# Designing a minibinder for a Weeksellaceae Tyr recombinase

The target is a Tyr recombinase domain-containing protein from Weeksellaceae.

Target sequence: MFKDAIREEIISLNTYPFASVRIKKAKSTRLFLNKEQIEQLKNHKSSFGQTDTYFRDMFIFSCYAGGLRFSDVVTLQWKNYDENEQRIRLNIRKTKRSHQFKVGQSALEILNKYKKETSEPDDFIFPIISEANFFEQSNEYQLKVIGSKNVLCGQKLRRMGKELEFPFSLSFHLSRHTFATQALANGMRIEYVSKLLDHSDIGTTQIYAKIVNEELDKAVEQFIE

Starting binder: NEALEKLKEAKEALVIAHMAVLYIIAKHPVSMKTQRYLYDADKNLDDATDDVDNAIRDVKERM

The predicted pose of the binder on its target:
């Protein structure tokens, strides 16, 4: 893994005449959402149907909850959320791996917005999938339903990004990209970001030495808003 | 099993490459055009890592 030692050494050498120019270039537009863009998305007042609001909230949730992919967010159930520990536990659909992590404050606020007194453990957190007995259906059926919702989500997100005049197209994968790049930009260690993206079990190299949940949870608290 | 060992090596290389791409975008000043290439690389590396991970599971289940 790369370290920023060379960059820090270059910056500390105040004799380099173009250091300020390089800092100025680092302020260029980035292809991930910043705080201002996330707030614009939260406060966007276009003529939304209720489903549009759900897709927006799912996108923001993913930005602060491990960068979960659309397929995992749309099928997330209340039993996957441990309210006492503020932790998500799930099996990732694409890889079948067990994954768990503490959620950021913004994701917690969304969970509190969606939790109702009538919510049951098997209910979907985000009410997008209405098909009866979804998990009892064939894998082919489940993939077809998720795919259909994903196409619709992409259409709504792209429209929202255009209305907000973002300099990039808004798609659900951008939530996962934003999660990882914001965490790295804020100074979270590469190893922790990789673990939160579910890159675990990569041959147990010294780079990914065992990370205890407590250290990972503290990193989420420190670097994930 | 040689197949399993090579798949694990492939996954490790893909993860290292994926994190390097994300780190460049997060820490270094690159043009929006370059960022779009790296965003596409992020998506492709993410997918490839998952595909290799699934191949690893399939090989393990057949052992």
């Amino acid at each position: 893994m790369f370290k920023d030692a060379i960059r820090e050494e270059i910056i500390s050498l105040n004799t380099y005449p173009f250091a300020s120019v390089r800092i100025k270039k680092a302020k260029s537009t980035r292809l991930f959402l910043n705080k201002e863009q996330i707030e614009q998305l939260k406060n966007h007042k276009s003529s939304f149907g209720q489903t549009d609001t759900y897709f927006r909230d799912m996108f923001i949730f993913s930005c602060y909850a491990g960068g979960l992919r659309f397929s995992d967010v749309v099928t997330l159930q209340w039993k996957n959320y441990d309210e006492n520990e503020q932790r998500i536990r799930l099996n990732i659909r694409k890889t079948k791996r067990s994954h768990q992590f503490k959620v950021g404050q913004s994701a917690l606020e969304i969970l509190n917005k969606y939790k109702k007194e009538t919510s049951e453990p098997d209910d979907f957190i985000f009410p997008i999938i209405s098909e009866a007995n979804f998990f009892e259906q064939s894998n082919e059926y489940q993939l077809k339903v998720i795919g259909s919702k994903n196409v619709l989500c992409g259409q709504k997100l792209r429209r929202m990004g255009k209305e907000l005049e973002f300099p990039f197209s808004l798609s659900f994968h951008l939530s996962r990209h934003t999660f990882a790049t914001q965490a790295l930009a804020n100074g979270m260690r590469i190893e922790y970001v990789s673990k939160l993206l579910d890159h675990s079990d990569i041959g147990t190299t010294q780079i990914y030495a065992k990370i205890v949940n407590e250290e990972l949870d503290k990193a989420v608290e420190q670097f994930i808003e | 099993n040689e197949a399993l060992e090579k798949l694990k090596e492939a996954k490790e290389a893909l993860v290292i490459a994926h994190m390097a791409v994300l780190y460049i975008i997060a820490k270094h000043p690159v043009s929006m055009k370059t960022q779009r290439y790296l965003y596409d690389a992020d998506k492709n590396l993410d997918d490839a890592t998952d595909d290799v991970d699934n191949a690893i599971r399939d090989v393990k289940e057949r052992m």

All structures and outcomes described here are computed predictions, not laboratory measurements.

## Helix 2 at position 39

Q: What does Y39T, in the binder's second helix, do to binding?

A: It is expected to reduce affinity. Y39 lies against target L31, H173, L174 and H177 and hydrogen-bonds to S171. Threonine only grazes L31, probably because it is too short to span this patch.

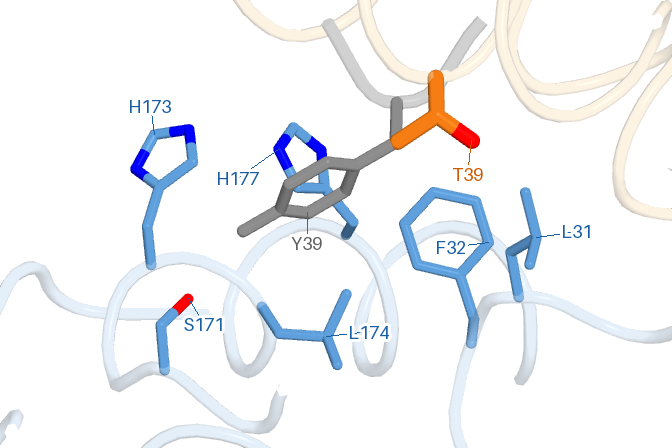
Y39T beside target L31, S171, H173, L174 and H177, with the old side chain gray, the new one orange and target residues blue. Only one of the repeated predictions is pictured each time, with dashes for its possible hydrogen bonds; the text follows the consensus of the predictions, so the two can differ.

Q: How does Y39H fare at the same position?

A: This mutant is expected to reduce affinity sharply. Histidine merely brushes target L174 and H177, the S171 hydrogen bond disappears, and binder K43 leaves target H173. A ring alone seems insufficient without tyrosine's reach and hydroxyl, so the parent keeps Y39.

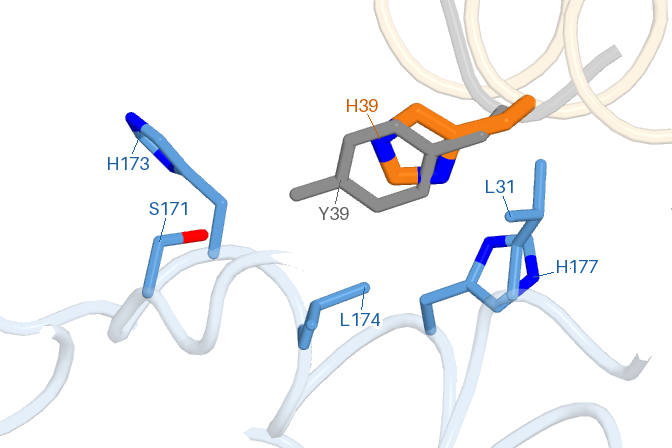
Y39H with target L31, S171, H173, L174 and H177.

## The middle of helix 1

Q: What follows from Y23K?

A: A large reduction in affinity is expected. Y23 rests on target I190, whereas the mutant binds in a different pose, with lysine against I207 and near the like charge of K210. A charged side chain plausibly suits the nonpolar I190 surface poorly.

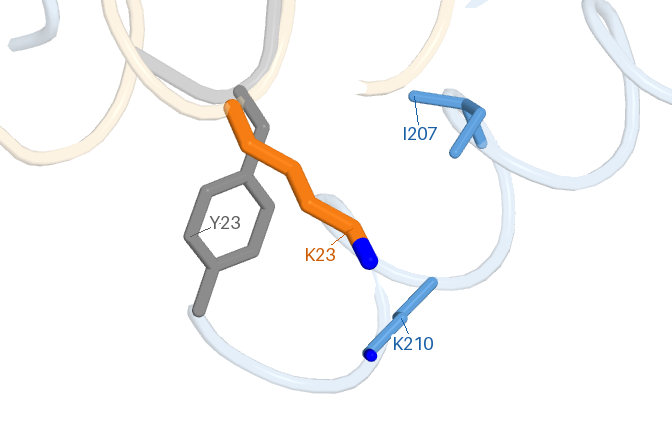
Y23K with target I207 and K210, the old binder overlaid on the new pose.

Q: And M19R, one turn away?

A: The mutation is expected to reduce affinity. Methionine fits against target I190, V193 and S194, a largely hydrophobic patch. Arginine meets I207 instead as the binder repositions, suggesting that the patch does not readily accept a charge.

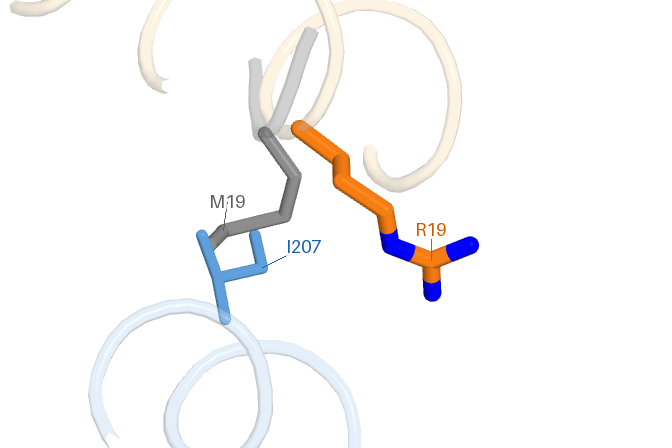
M19R with target I207, the old binder overlaid on the new pose.

Q: What is the effect of L22I?

A: Affinity is expected to stay about the same. Leucine touches target A180, and isoleucine adds T181 and L184 without a clear gain. Either hydrophobic shape seems acceptable, and the parent retains leucine.

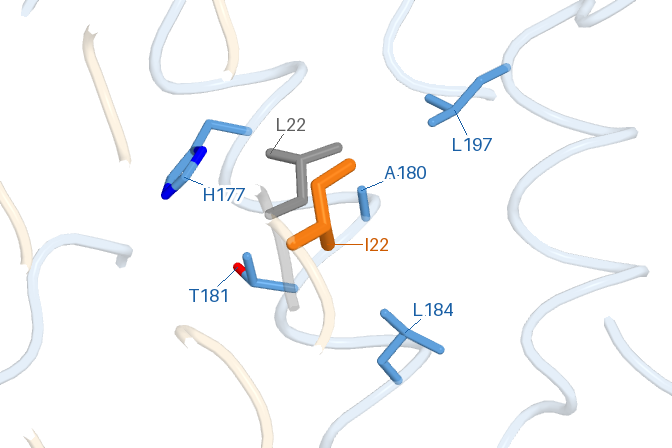
L22I with target H177, A180, T181, L184 and L197.

Q: How does V15I compare with the parent?

A: It is expected to enhance affinity. Both side chains lie against target H199 and Y208, so the partners alone do not explain the gain. Isoleucine's extra carbon may fill the space more snugly. This mutant becomes the parent.

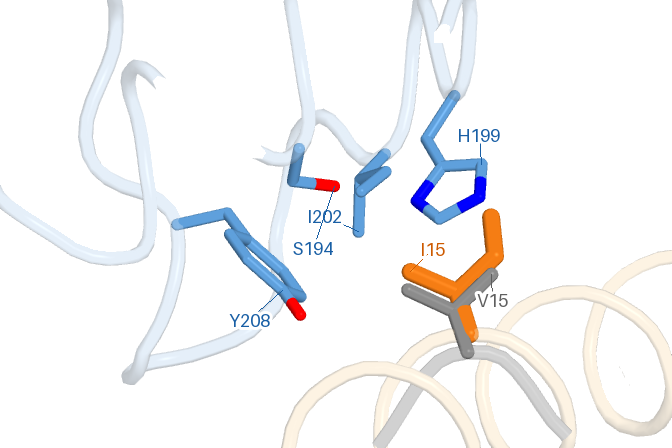
V15I with target S194, H199, I202 and Y208.

## Around the turn between the helices

Q: What happens with Q35N, early in helix 2?

A: Reduced affinity is expected. Glutamine hydrogen-bonds to the backbone of target T29 and L31 and lies against R30 and L31. Asparagine keeps the T29 bond and touches L31, but appears too short for the rest. Binder Y39 also loses target L31, and new contacts from binder K8, K11 and Y23 do not compensate.

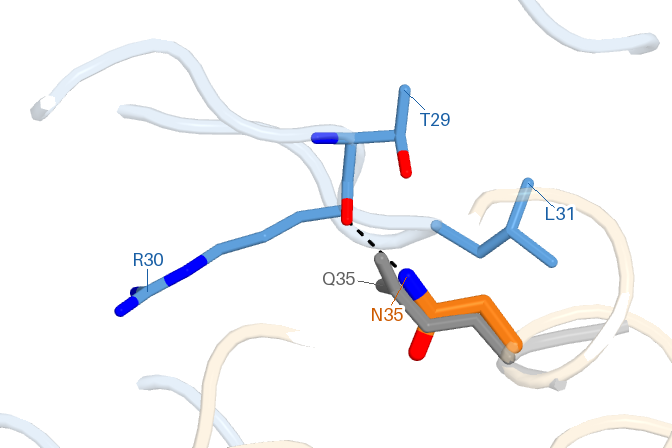
Q35N with target T29, R30 and L31, the old binder overlaid on the new pose.

Q: What about K27A, at the end of helix 1?

A: This is expected to reduce affinity. Lysine donates a hydrogen bond to the backbone of target L184, which alanine's methyl group cannot do. Alanine finds no lasting partner, and binder E12 also loses target T205.

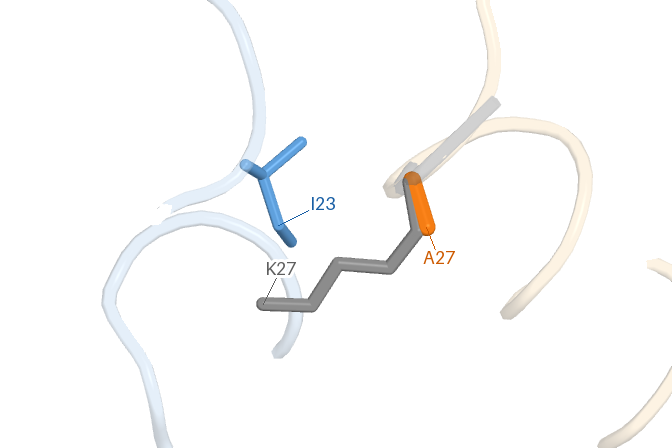
K27A with target I23, the old binder overlaid on the new pose.

Q: How does the binder respond to I25V, near the end of helix 1?

A: The mutation is expected to enhance affinity greatly. Valine keeps isoleucine's packing on target F32, H177 and T181, and its backbone makes a hydrogen bond to R30 that the current parent lacks. Binder H28 also bonds to target R30, Y39 bonds to the backbone of target L174, and D42 settles against target H173. Binder E12 and I15 lose target T205 and Y208, respectively. The smaller side chain may let this end of the binder sit closer. The new parent carries V15I and I25V.

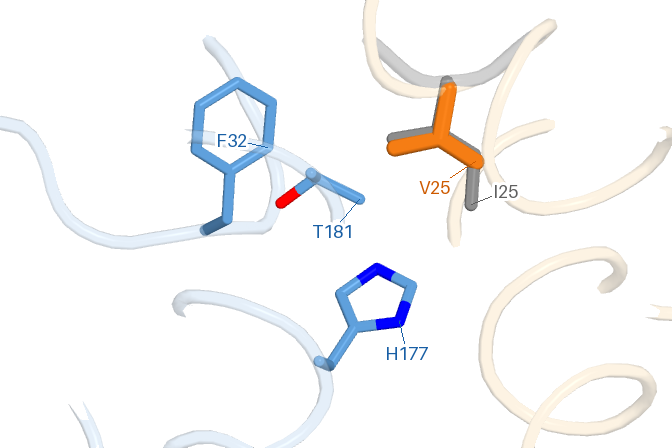
I25V with target F32, H177 and T181, the old binder overlaid on the new pose.

## The far end of helix 2

Q: What does the charge reversal R57E do?

A: It is expected to reduce affinity. Arginine hydrogen-bonds to the backbone of target T95 and lies along K96, while glutamate holds no stable contact. Although a neighboring lysine might seem to invite an acid, arginine's length and hydrogen-bond donors probably matter more.

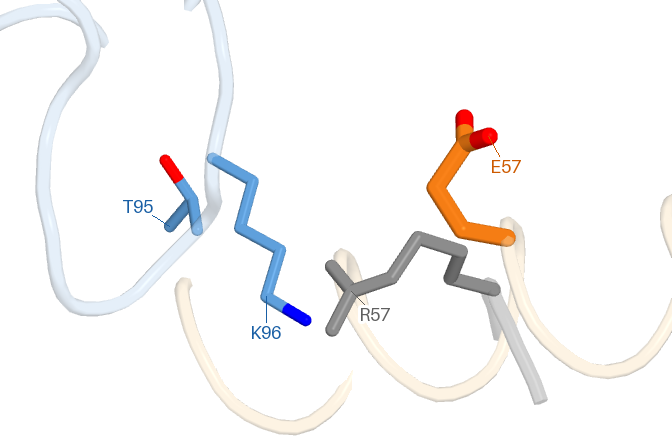
R57E with target T95 and K96.

## Along helix 1

Q: How does I16V fare?

A: Essentially unchanged affinity is expected. In this parent, I16 touches target I6 and I10. Valine has no consistent contact, so that packing appears dispensable. The parent stays as it is.

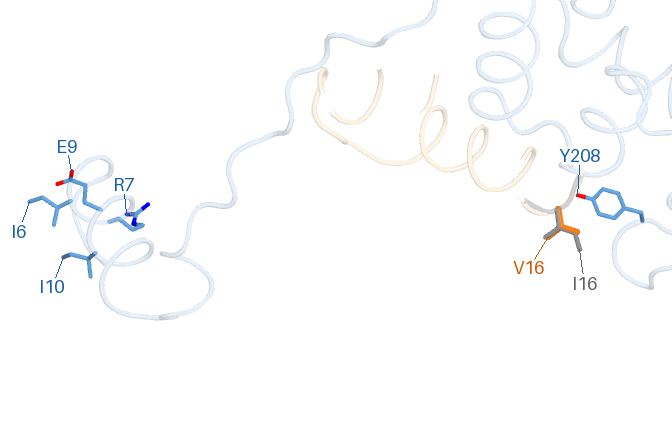
I16V with target I6, R7, E9, I10 and Y208.

Q: What comes of A26G?

A: This mutant is expected to reduce affinity. Alanine nestles against target T181, L184 and A185. Glycine gives up that packing, though it gains a backbone hydrogen bond to target R30 and binder L22 reaches target T181. The missing methyl group and glycine's weak helix preference may both contribute.

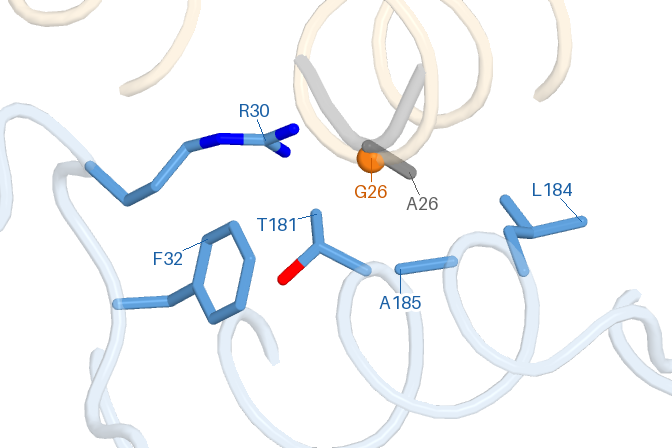
A26G with target R30, F32, T181, L184 and A185.

Q: And the mutation I16K?

A: Affinity is expected to be greatly reduced. The packing on target I6 and I10 vanishes, and the binder adopts another pose. Valine loses the same contacts harmlessly, so the likelier cause is lysine's charge or length beside this nonpolar surface.

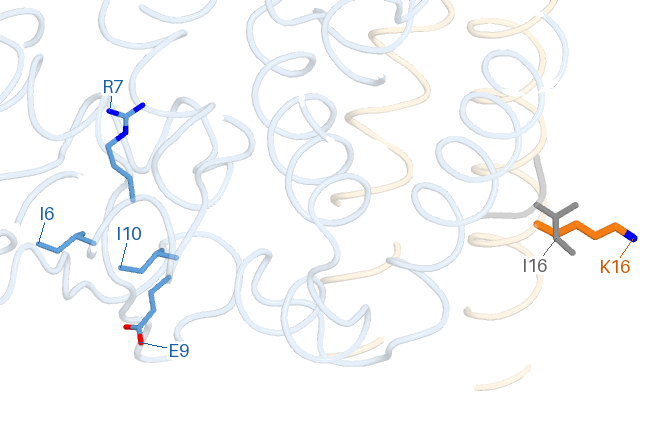
I16K with target I6, R7, E9 and I10.

Q: What is the result of I15A?

A: It is expected to reduce affinity. Alanine still touches target H199, and binder M19 and D53 pick up target L184 and T95, respectively, so no lost partner explains the drop. Together with V15I, the result suggests that hydrophobic bulk helps here.

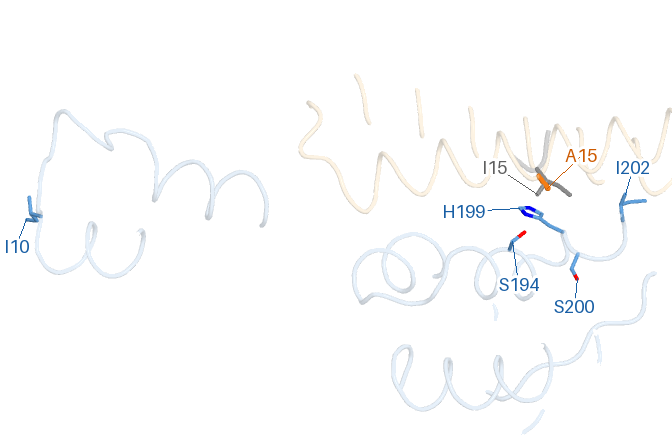
I15A with target I10, S194, H199, S200 and I202.

## Helix 2 at position 43

Q: How does K43S affect binding?

A: The mutation is expected to reduce affinity. Serine, like lysine, touches target H173, but binder D42 loses its packing on that histidine. Lysine's long chain may cover the ring better and help position D42.

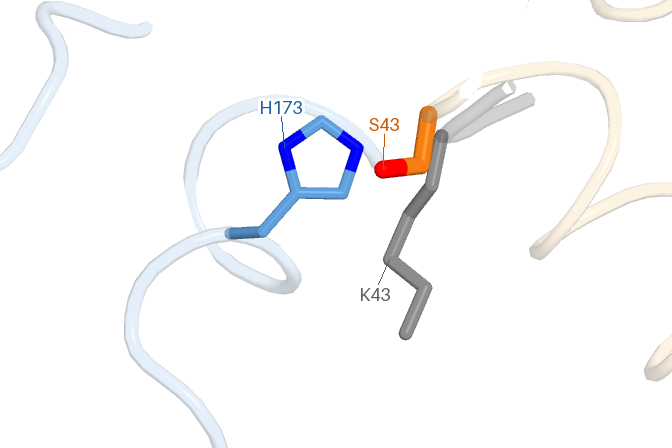
K43S with target H173.

## The complete interface

The best design carries V15I and I25V. Its interface is predicted with confidence, and it is expected to enhance affinity greatly over the starting binder.

Final binder: NEALEKLKEAKEALIIAHMAVLYIVAKHPVSMKTQRYLYDADKNLDDATDDVDNAIRDVKERM

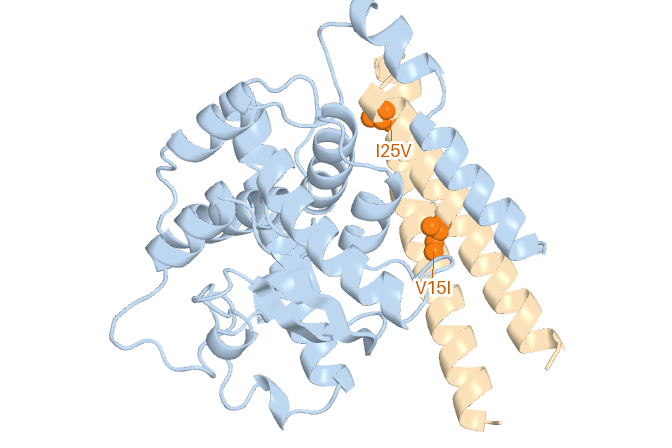
The whole final complex, with the target pale blue, the binder pale orange and the V15I and I25V side chains as orange spheres.

The predictions favor a mostly nonpolar face on binder helix 1, sized position by position. They prefer isoleucine at 15 against target H199, methionine at 19 and tyrosine at 23 around target I190, valine at 25 against target F32, H177 and T181, and alanine at 26. Position 22 accepts leucine or isoleucine, and position 16 accepts isoleucine or valine.

On helix 2, they favor tyrosine at 39 across target L31, H173, L174 and H177, with lysine at 43 beside target H173. Long hydrogen-bond donors are preferred where the binder meets target backbone, at K27, Q35 and R57. Binder D46, D47 and D50 form modelled salt bridges within the target's R69, K94 and R176 cluster, though no mutant tests them.

The predictions argue against positive charge at 16, 19 or 23, glutamate at 57, glycine at 26, and shorter side chains at 15, 27, 35, 39 or 43.